A binder for this site on a glycoside hydrolase family 25 protein from Chitinophagaceae faces a mixed chemical problem. Aromatic and aliphatic side chains, on a helical face and nearby strands, lie among acidic ones. Covering the greasy surface is favorable, but taking water from a carboxylate is costly unless the binder supplies a hydrogen bond or an opposite charge.

Target sequence: MDLLPGDLAPVLDVETYTGNDIDAFLNEIEVWLKLVEAHYGIKPVLYSNAAFYNQYLHDRFSDYPLWVAHYQNRDKPRVDREWQFWQHSETGRVNGIRGKVDFNVFNGDSASFEALRIPLKNR

Starting nanobody (VHH): QVQLVQSGGGLVQAGGSLRLSCAASVRFFELLVMGWYRQAPGKQRELVADIWPLGLTNYADSGKGRFTISRDNAKNTVYLQMNRLKPEDTAVYYCHARAMFRGAGNAWGQGTQVTVSS

In silico complex, binder last:
């Protein structure tokens, strides 16, 4: 995956784990996050659903920007932390697009959004 | 983007062994989850094994205890050692790679036939 300055930070998709060793899994996630940050110079965004995040990710990964999926009819996602993006629907429709689309909300202003872009560096 | 080139496979008697190899042309192989899938005629493609960057492995029940996945990051290569092969292991085996980025695509090798005769 080749990302350029000005692109949004890479987004790590962690929504499920079906194995027998959650600690080993979380160690894999942690190493991945650190390697990507070293490569791009910015923390990756962690994408998860609220249940999985609360159960497994919060204790180790609360310092990463969060993109949380939570589809219940609420004013905000059910997580006990600040979040940056909230996917509140996966059943949306947009005229001219075949199939379902996701609807998301960004929690911040223009400055906080720019802080999630890959910075200029060695060109 | 990622090109996966498989080798190994072929015809083997029941009880025998084969080693499949898959070389990836990619700069950051160490960030990928690599795996092997198989598909018998008329069946859905199914996971055989995968291996994560630190070496966390997952195995399907059908091959557990007989199959071993491994990776060599210096050679950008993943392997599947298949021992005590059975006729029901007959299938086309596919190398698979994915990054854990949201929106990242999957990459598949060309497939290699494994045929286990009784």

Residues are numbered sequentially along each chain, not by an antibody scheme. Every structure here is modelled, and every verdict on binding is a prediction from that model, not a measurement. Each trial mutates the best design so far, called the incumbent, in its binding loops (CDRs).

## Trial 1: F101→W

The binder's F101, in CDR3, rests against the target's M1, P10, W32 and V36. Replacing it with tryptophan leaves predicted binding about the same, so the starting design remains the incumbent.

W101 keeps P10 and W32 but trades the others for L3, L4 and P5, and the pose shifts. Binder V2 and F28 gain packing, while M100 and R102 lose polar bonds to the target. These changes may roughly cancel.

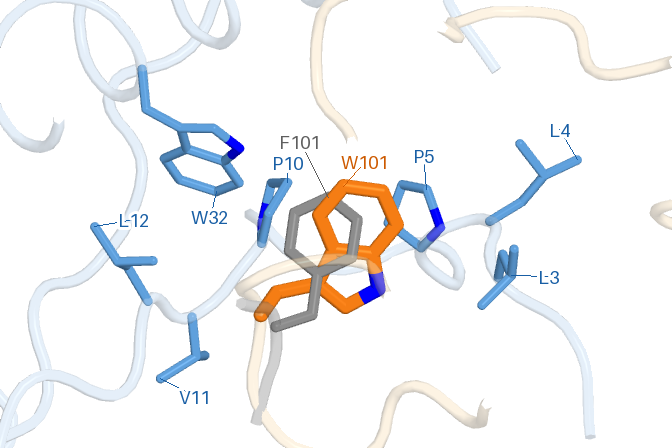
F101→W near target L3, P5, P10 and W32, with the old side chain gray, the new one orange and target residues blue. The close-ups each come from a single predicted structure, whose polar contacts are dashed; the description keeps to bonds found in a majority of the models.

## Trial 2: L56→Y/F101→L

In CDR2, L56 lies against target A24, F25 and E28, and its backbone hydrogen-bonds to E28. It becomes tyrosine while F101, beside target W32, becomes leucine. The result is a predicted loss. No reliable pose emerges, so contacts cannot show which mutation is responsible.

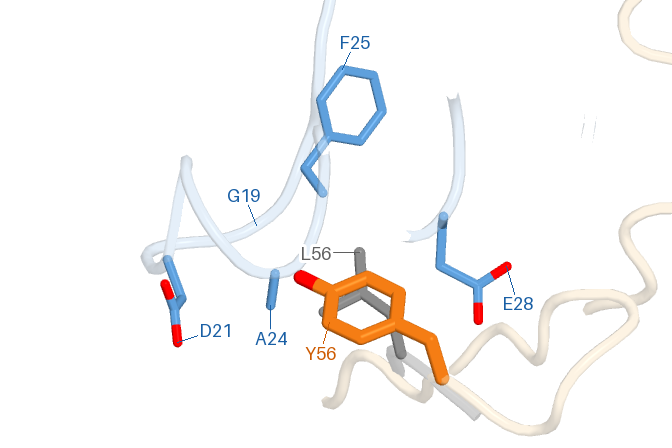
L56→Y beside target A24, F25 and E28.

## Trial 3: G55→A/R102→Y

The binder's G55 bonds to target E28 through its backbone. Its R102 pairs backbones with target V11, forms salt bridges with D13 and D102, and hydrogen-bonds to Y47 and Q87. Mutating both is predicted to destabilize the complex, and the binder's placement becomes uncertain. Tyrosine cannot form salt bridges, which is one plausible cause, though alanine could also strain CDR2.

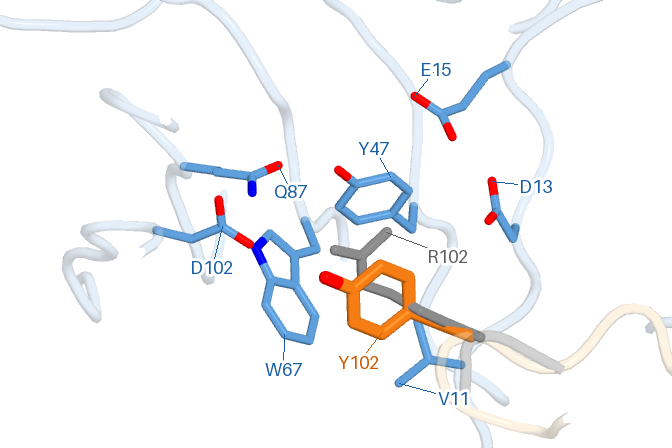
R102→Y among target V11, D13, Y47, Q87 and D102.

## Trial 4: W52→R/L56→N

Binder W52 and L56 both cover target F25 and E28, and both become polar. This variant scores below the incumbent and has no dependable pose. Arginine might seem to suit E28, but the pair probably sacrifices hydrophobic cover for F25.

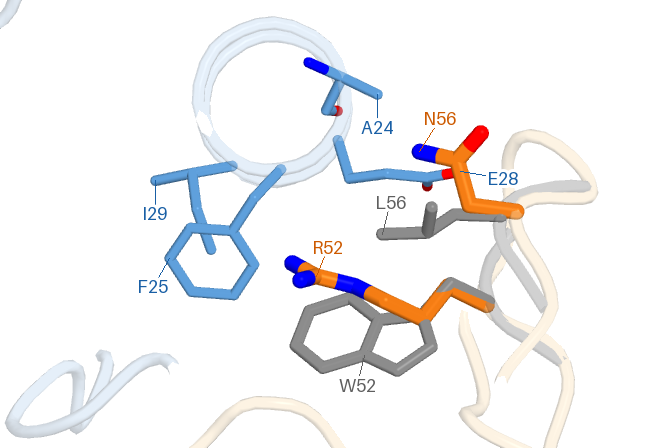
W52→R/L56→N laid onto the earlier design's pose, near target A24, F25, E28 and I29.

## Trial 5: W52→V/F101→I

Two binder aromatics, W52 on target F25 and E28 and F101 on the patch around target W32, become smaller, beta-branched residues. The change is expected to hurt. The model settles on no clear arrangement, so reduced packing in either loop is only a possible explanation.

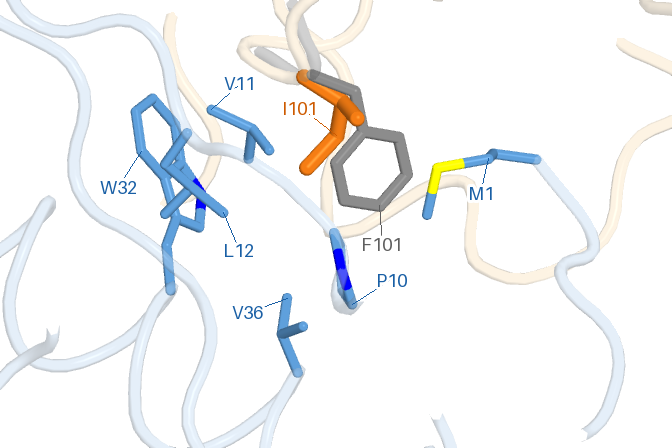
F101→I near target M1, P10, W32 and V36.

## Trial 6: A99→G/R102→L

The binder's A99 has no steady contact with the target, whereas R102 engages the target acids D13 and D102. With glycine and leucine in their places, the design is predicted to bind worse and cannot be placed with confidence. Losing arginine's charge is a likely reason, although the two mutations are not separated.

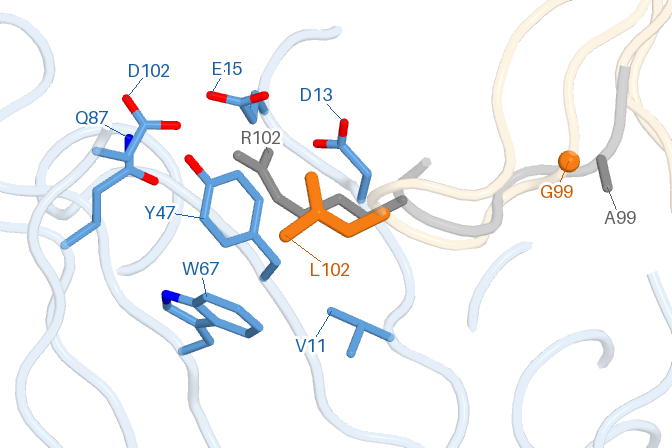
A99→G/R102→L with target V11, D13, Y47 and D102.

## Trial 7: L54→Y/L56→Y

Binder L54 touches target N27, E28 and V31, while L56 touches A24, F25 and E28. Turning both into tyrosine brings a predicted loss. The pose is unresolved, but two bulky rings may be hard to fit where the loop's backbone approaches the helix.

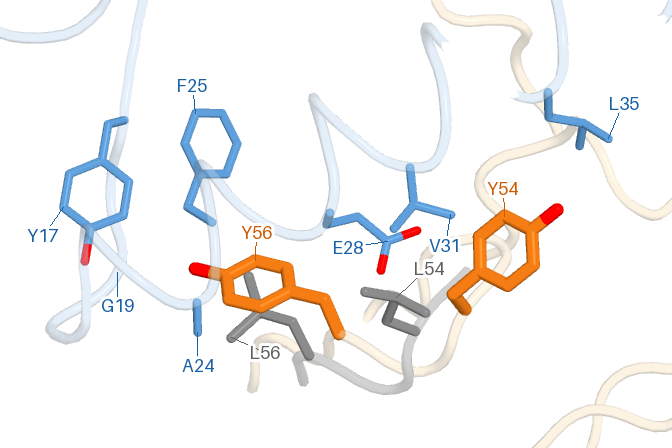
L54→Y/L56→Y near target A24, F25, E28 and V31.

## Trial 8: G55→M/M100→I

This pair alters G55, a backbone partner of target E28, and M100, which contacts target L12 and W32 and pairs backbones with D13. It scores below the incumbent, with no trustworthy geometry. A new side chain at 55 or branching at 100 could disturb those backbone bonds.

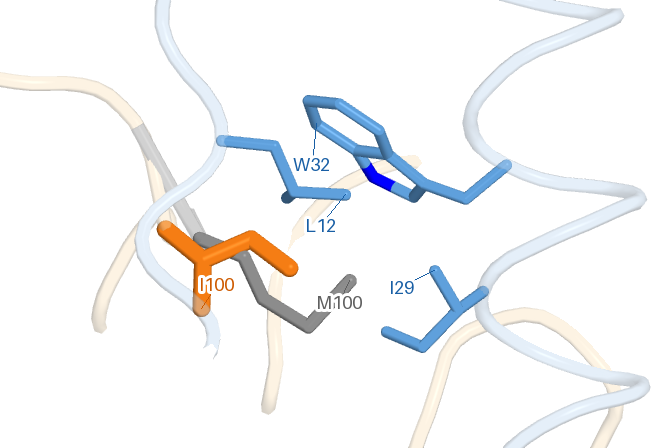
M100→I beside target L12, I29 and W32.

## Trial 9: W52→G/L56→Y

Of the two binder residues covering target F25, W52 loses its side chain and L56 gains a ring. Together they are predicted to destabilize the complex, and no clear pose results. Every variant carrying Y56 has lost ground, but always alongside another mutation.

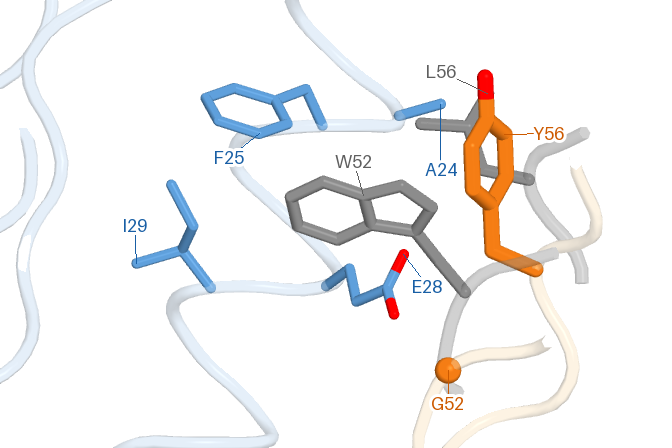
W52→G/L56→Y with target A24, F25, E28 and I29.

## Trial 10: L56→I/F101→W

L56, against target A24, F25 and E28, becomes its isomer, and F101, against target W32, again becomes tryptophan. The variant is predicted to bind worse, and its contacts cannot be read reliably. Because F101→W alone is neutral on this background, suspicion falls on I56, by itself or in combination. Moving a branch closer to the backbone may be enough to spoil the fit.

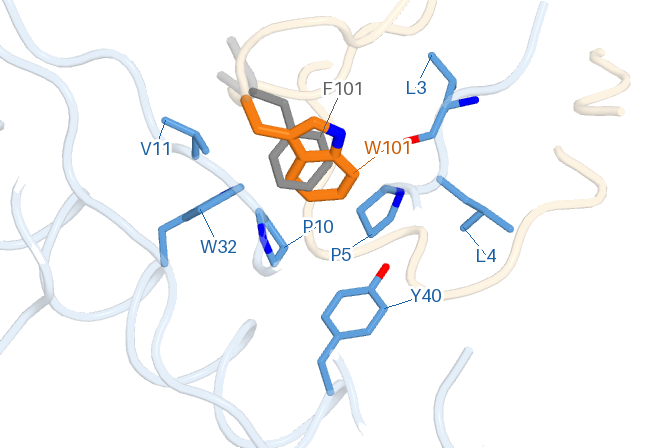
F101→W near target L3, P5, P10, W32 and Y40.

## Trial 11: W52→L/L54→E

W52, on target F25 and E28, shrinks to leucine, and L54, on target N27, E28 and V31, becomes acidic. This is a predicted gain, and the variant becomes the incumbent.

L52 retains both of tryptophan's partners. E54 gives up N27 but still lies against E28 and V31 and keeps its backbone bond to E28. Leucine seems sufficient to cover F25, and glutamate's methylene groups may supply packing. The contacts do not explain the gain itself, and neither mutation can be credited alone.

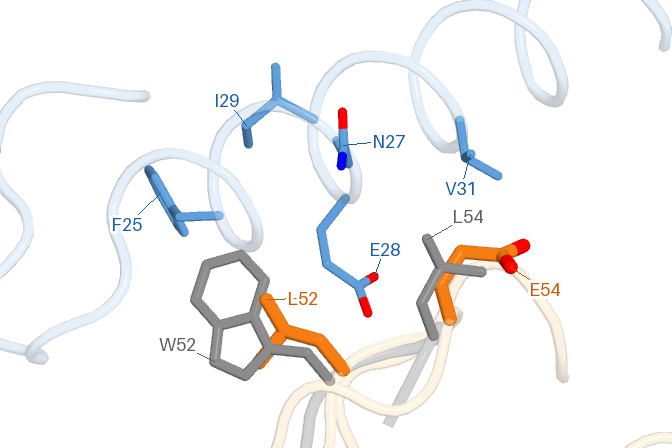
W52→L/L54→E beside target F25, N27, E28 and V31.

## Trial 12: L52→I/R102→N

In the new incumbent, L52 meets target F25 and E28, while R102 bonds to target V11 and Y47 and forms a salt bridge with D13. Substituting isoleucine and asparagine gives a large predicted loss, without a credible pose. Asparagine is short and neutral, so it probably cannot do arginine's job, though I52 may contribute.

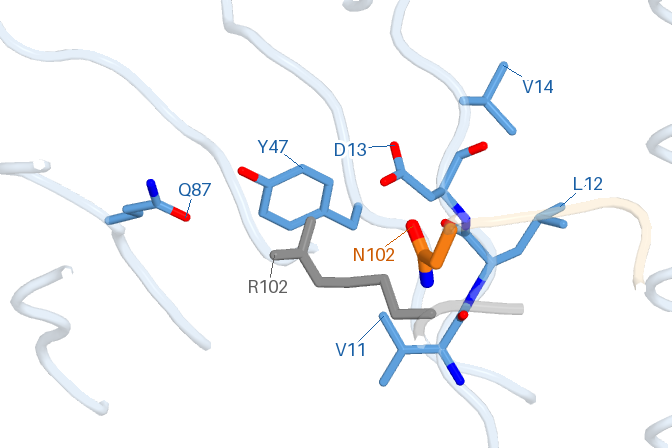
R102→N laid onto the earlier design's pose, near target V11, D13, Y47 and Q87.

## Trial 13: R102→I

Here only R102 changes, the partner of target V11, D13 and Y47. The variant scores far below the incumbent, and its placement is uncertain. This time the loss belongs to one position. Isoleucine offers hydrophobic surface but has neither the reach nor the charged, hydrogen-bonding tip that this site appears to need.

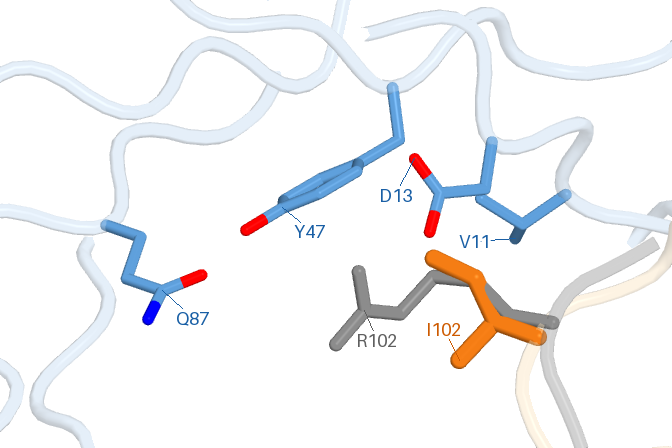
R102→I among target V11, D13, Y47 and Q87.

## Trial 14: L52→F/E54→R

L52, on target F25 and E28, becomes aromatic, and E54, on target E28 and V31, reverses its charge. Predicted binding is essentially unchanged, and the incumbent stays.

Both new residues keep the same partners, including the backbone bond from 54 to E28. Unless the mutations offset each other, charge at 54 seems to matter little. A nearby acid does not guarantee that arginine will form a salt bridge.

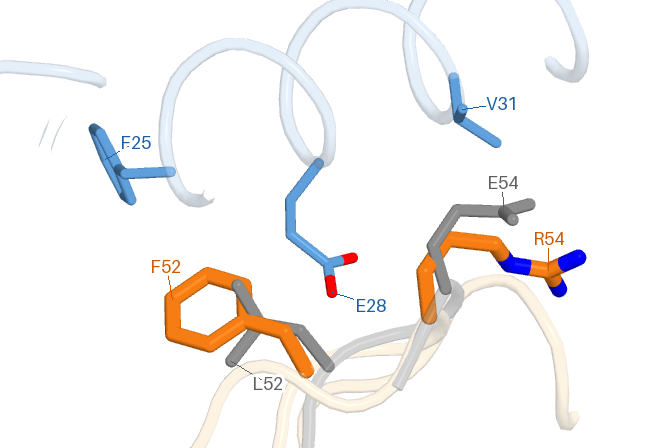
L52→F/E54→R with target F25, E28 and V31.

## Trial 15: P53→G

The binder's P53 only grazes target E28 and W32. Glycine here produces a large predicted gain and is carried forward.

G53 makes a new backbone hydrogen bond to E28, joining those from 54, 55 and 56. Elsewhere, binder M100 moves its packing from target W32 to I29. Proline has no amide hydrogen and restricts the backbone, so glycine probably both supplies a donor and lets the loop curl around the carboxylate.

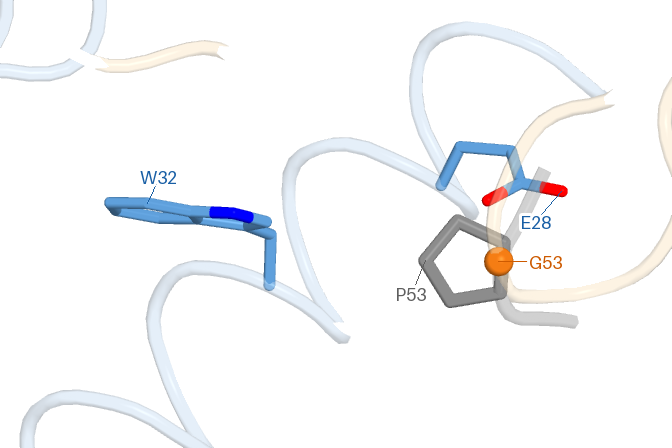
P53→G beside target E28 and W32.

## Trial 16: A99→G/F101→W

A99 still lacks a steady target contact, and F101 now touches target M1 and W32. The double mutation is predicted to stabilize the complex, making this variant the incumbent.

G99 gains no steady contact, W101 keeps the same partners, and binder M100 returns from target I29 to W32. Glycine may give CDR3 the freedom to seat a larger ring. F101→W alone is neutral in the starting design, but the background has since changed, so the credit cannot be divided.

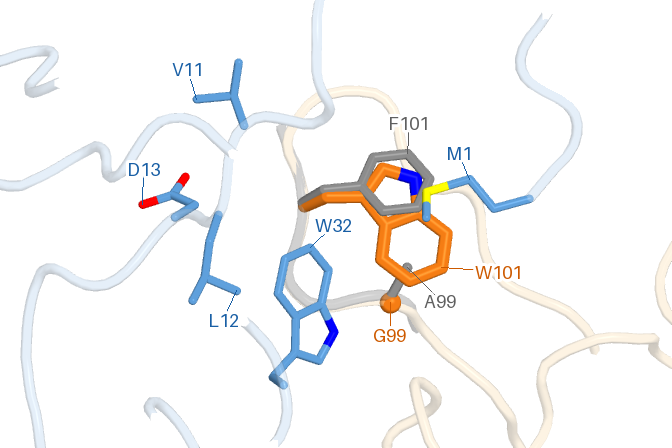
A99→G/F101→W with target M1, L12, D13 and W32.

## Trial 17: L31→F/R102→S

In CDR1, L31 nestles against target W32, L35 and V36, with a backbone hydrogen bond to W32. It becomes phenylalanine while R102, still bonded to target V11, D13 and Y47, becomes serine. The pair is expected to hurt greatly and is not kept. No convincing pose is found. Given trial 13, removing arginine could account for the loss, leaving the effect of F31 unknown.

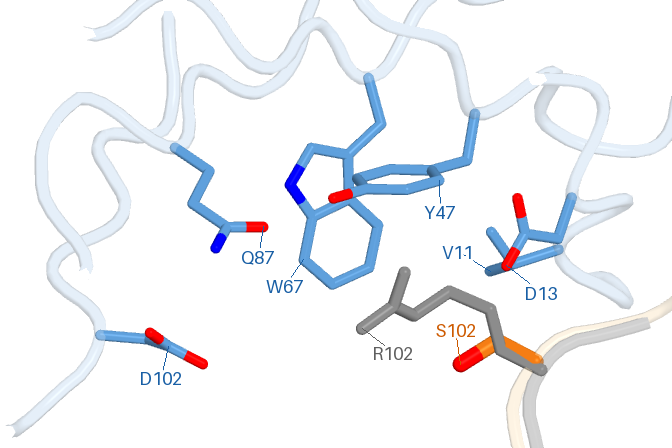
R102→S near target V11, D13, Y47 and D102.

## What the target asks of a binder

The best design is the one from trial 16, carrying W52→L/P53→G/L54→E/A99→G/F101→W. It is predicted to bind far better than the start, with moderate confidence in its modelled interface.

Final sequence: QVQLVQSGGGLVQAGGSLRLSCAASVRFFELLVMGWYRQAPGKQRELVADILGEGLTNYADSGKGRFTISRDNAKNTVYLQMNRLKPEDTAVYYCHARGMWRGAGNAWGQGTQVTVSS

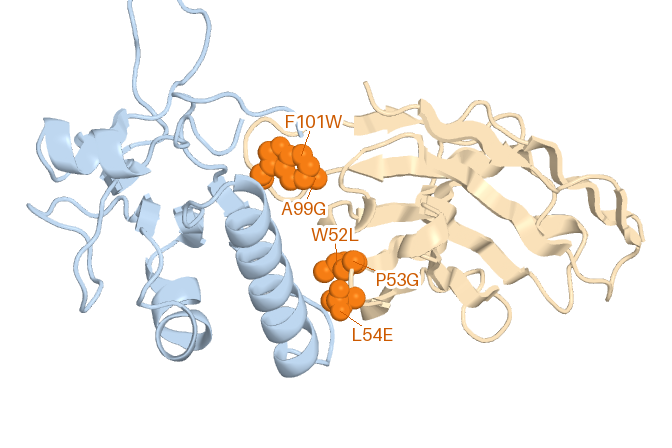
The final complex, with the target pale blue, the binder pale orange and side chains that differ from the start as orange spheres.

The predictions favor meeting two target acids in different ways. Target D13 is best served by the long, positive side chain of binder R102, which also engages V11 and Y47. Target E28 is served by the backbone of binder residues 53 to 56, with glycine at 53 giving the clearest single gain and glycine retained at 55.

Around these polar anchors, the predictions favor hydrophobic cover. Binder L52 and L56 sit on target F25, while binder L31, M100 and W101 gather around target W32, with a flexible G99 in the loop. Positions 52 and 54 allow some latitude, since leucine with glutamate and phenylalanine with arginine fare alike.

The models argue most directly against proline at 53 and against giving up arginine at 102. Replacing G55, L56 or M100, or putting an aliphatic residue at 101, also accompanies predicted losses, though that evidence comes only from paired mutations.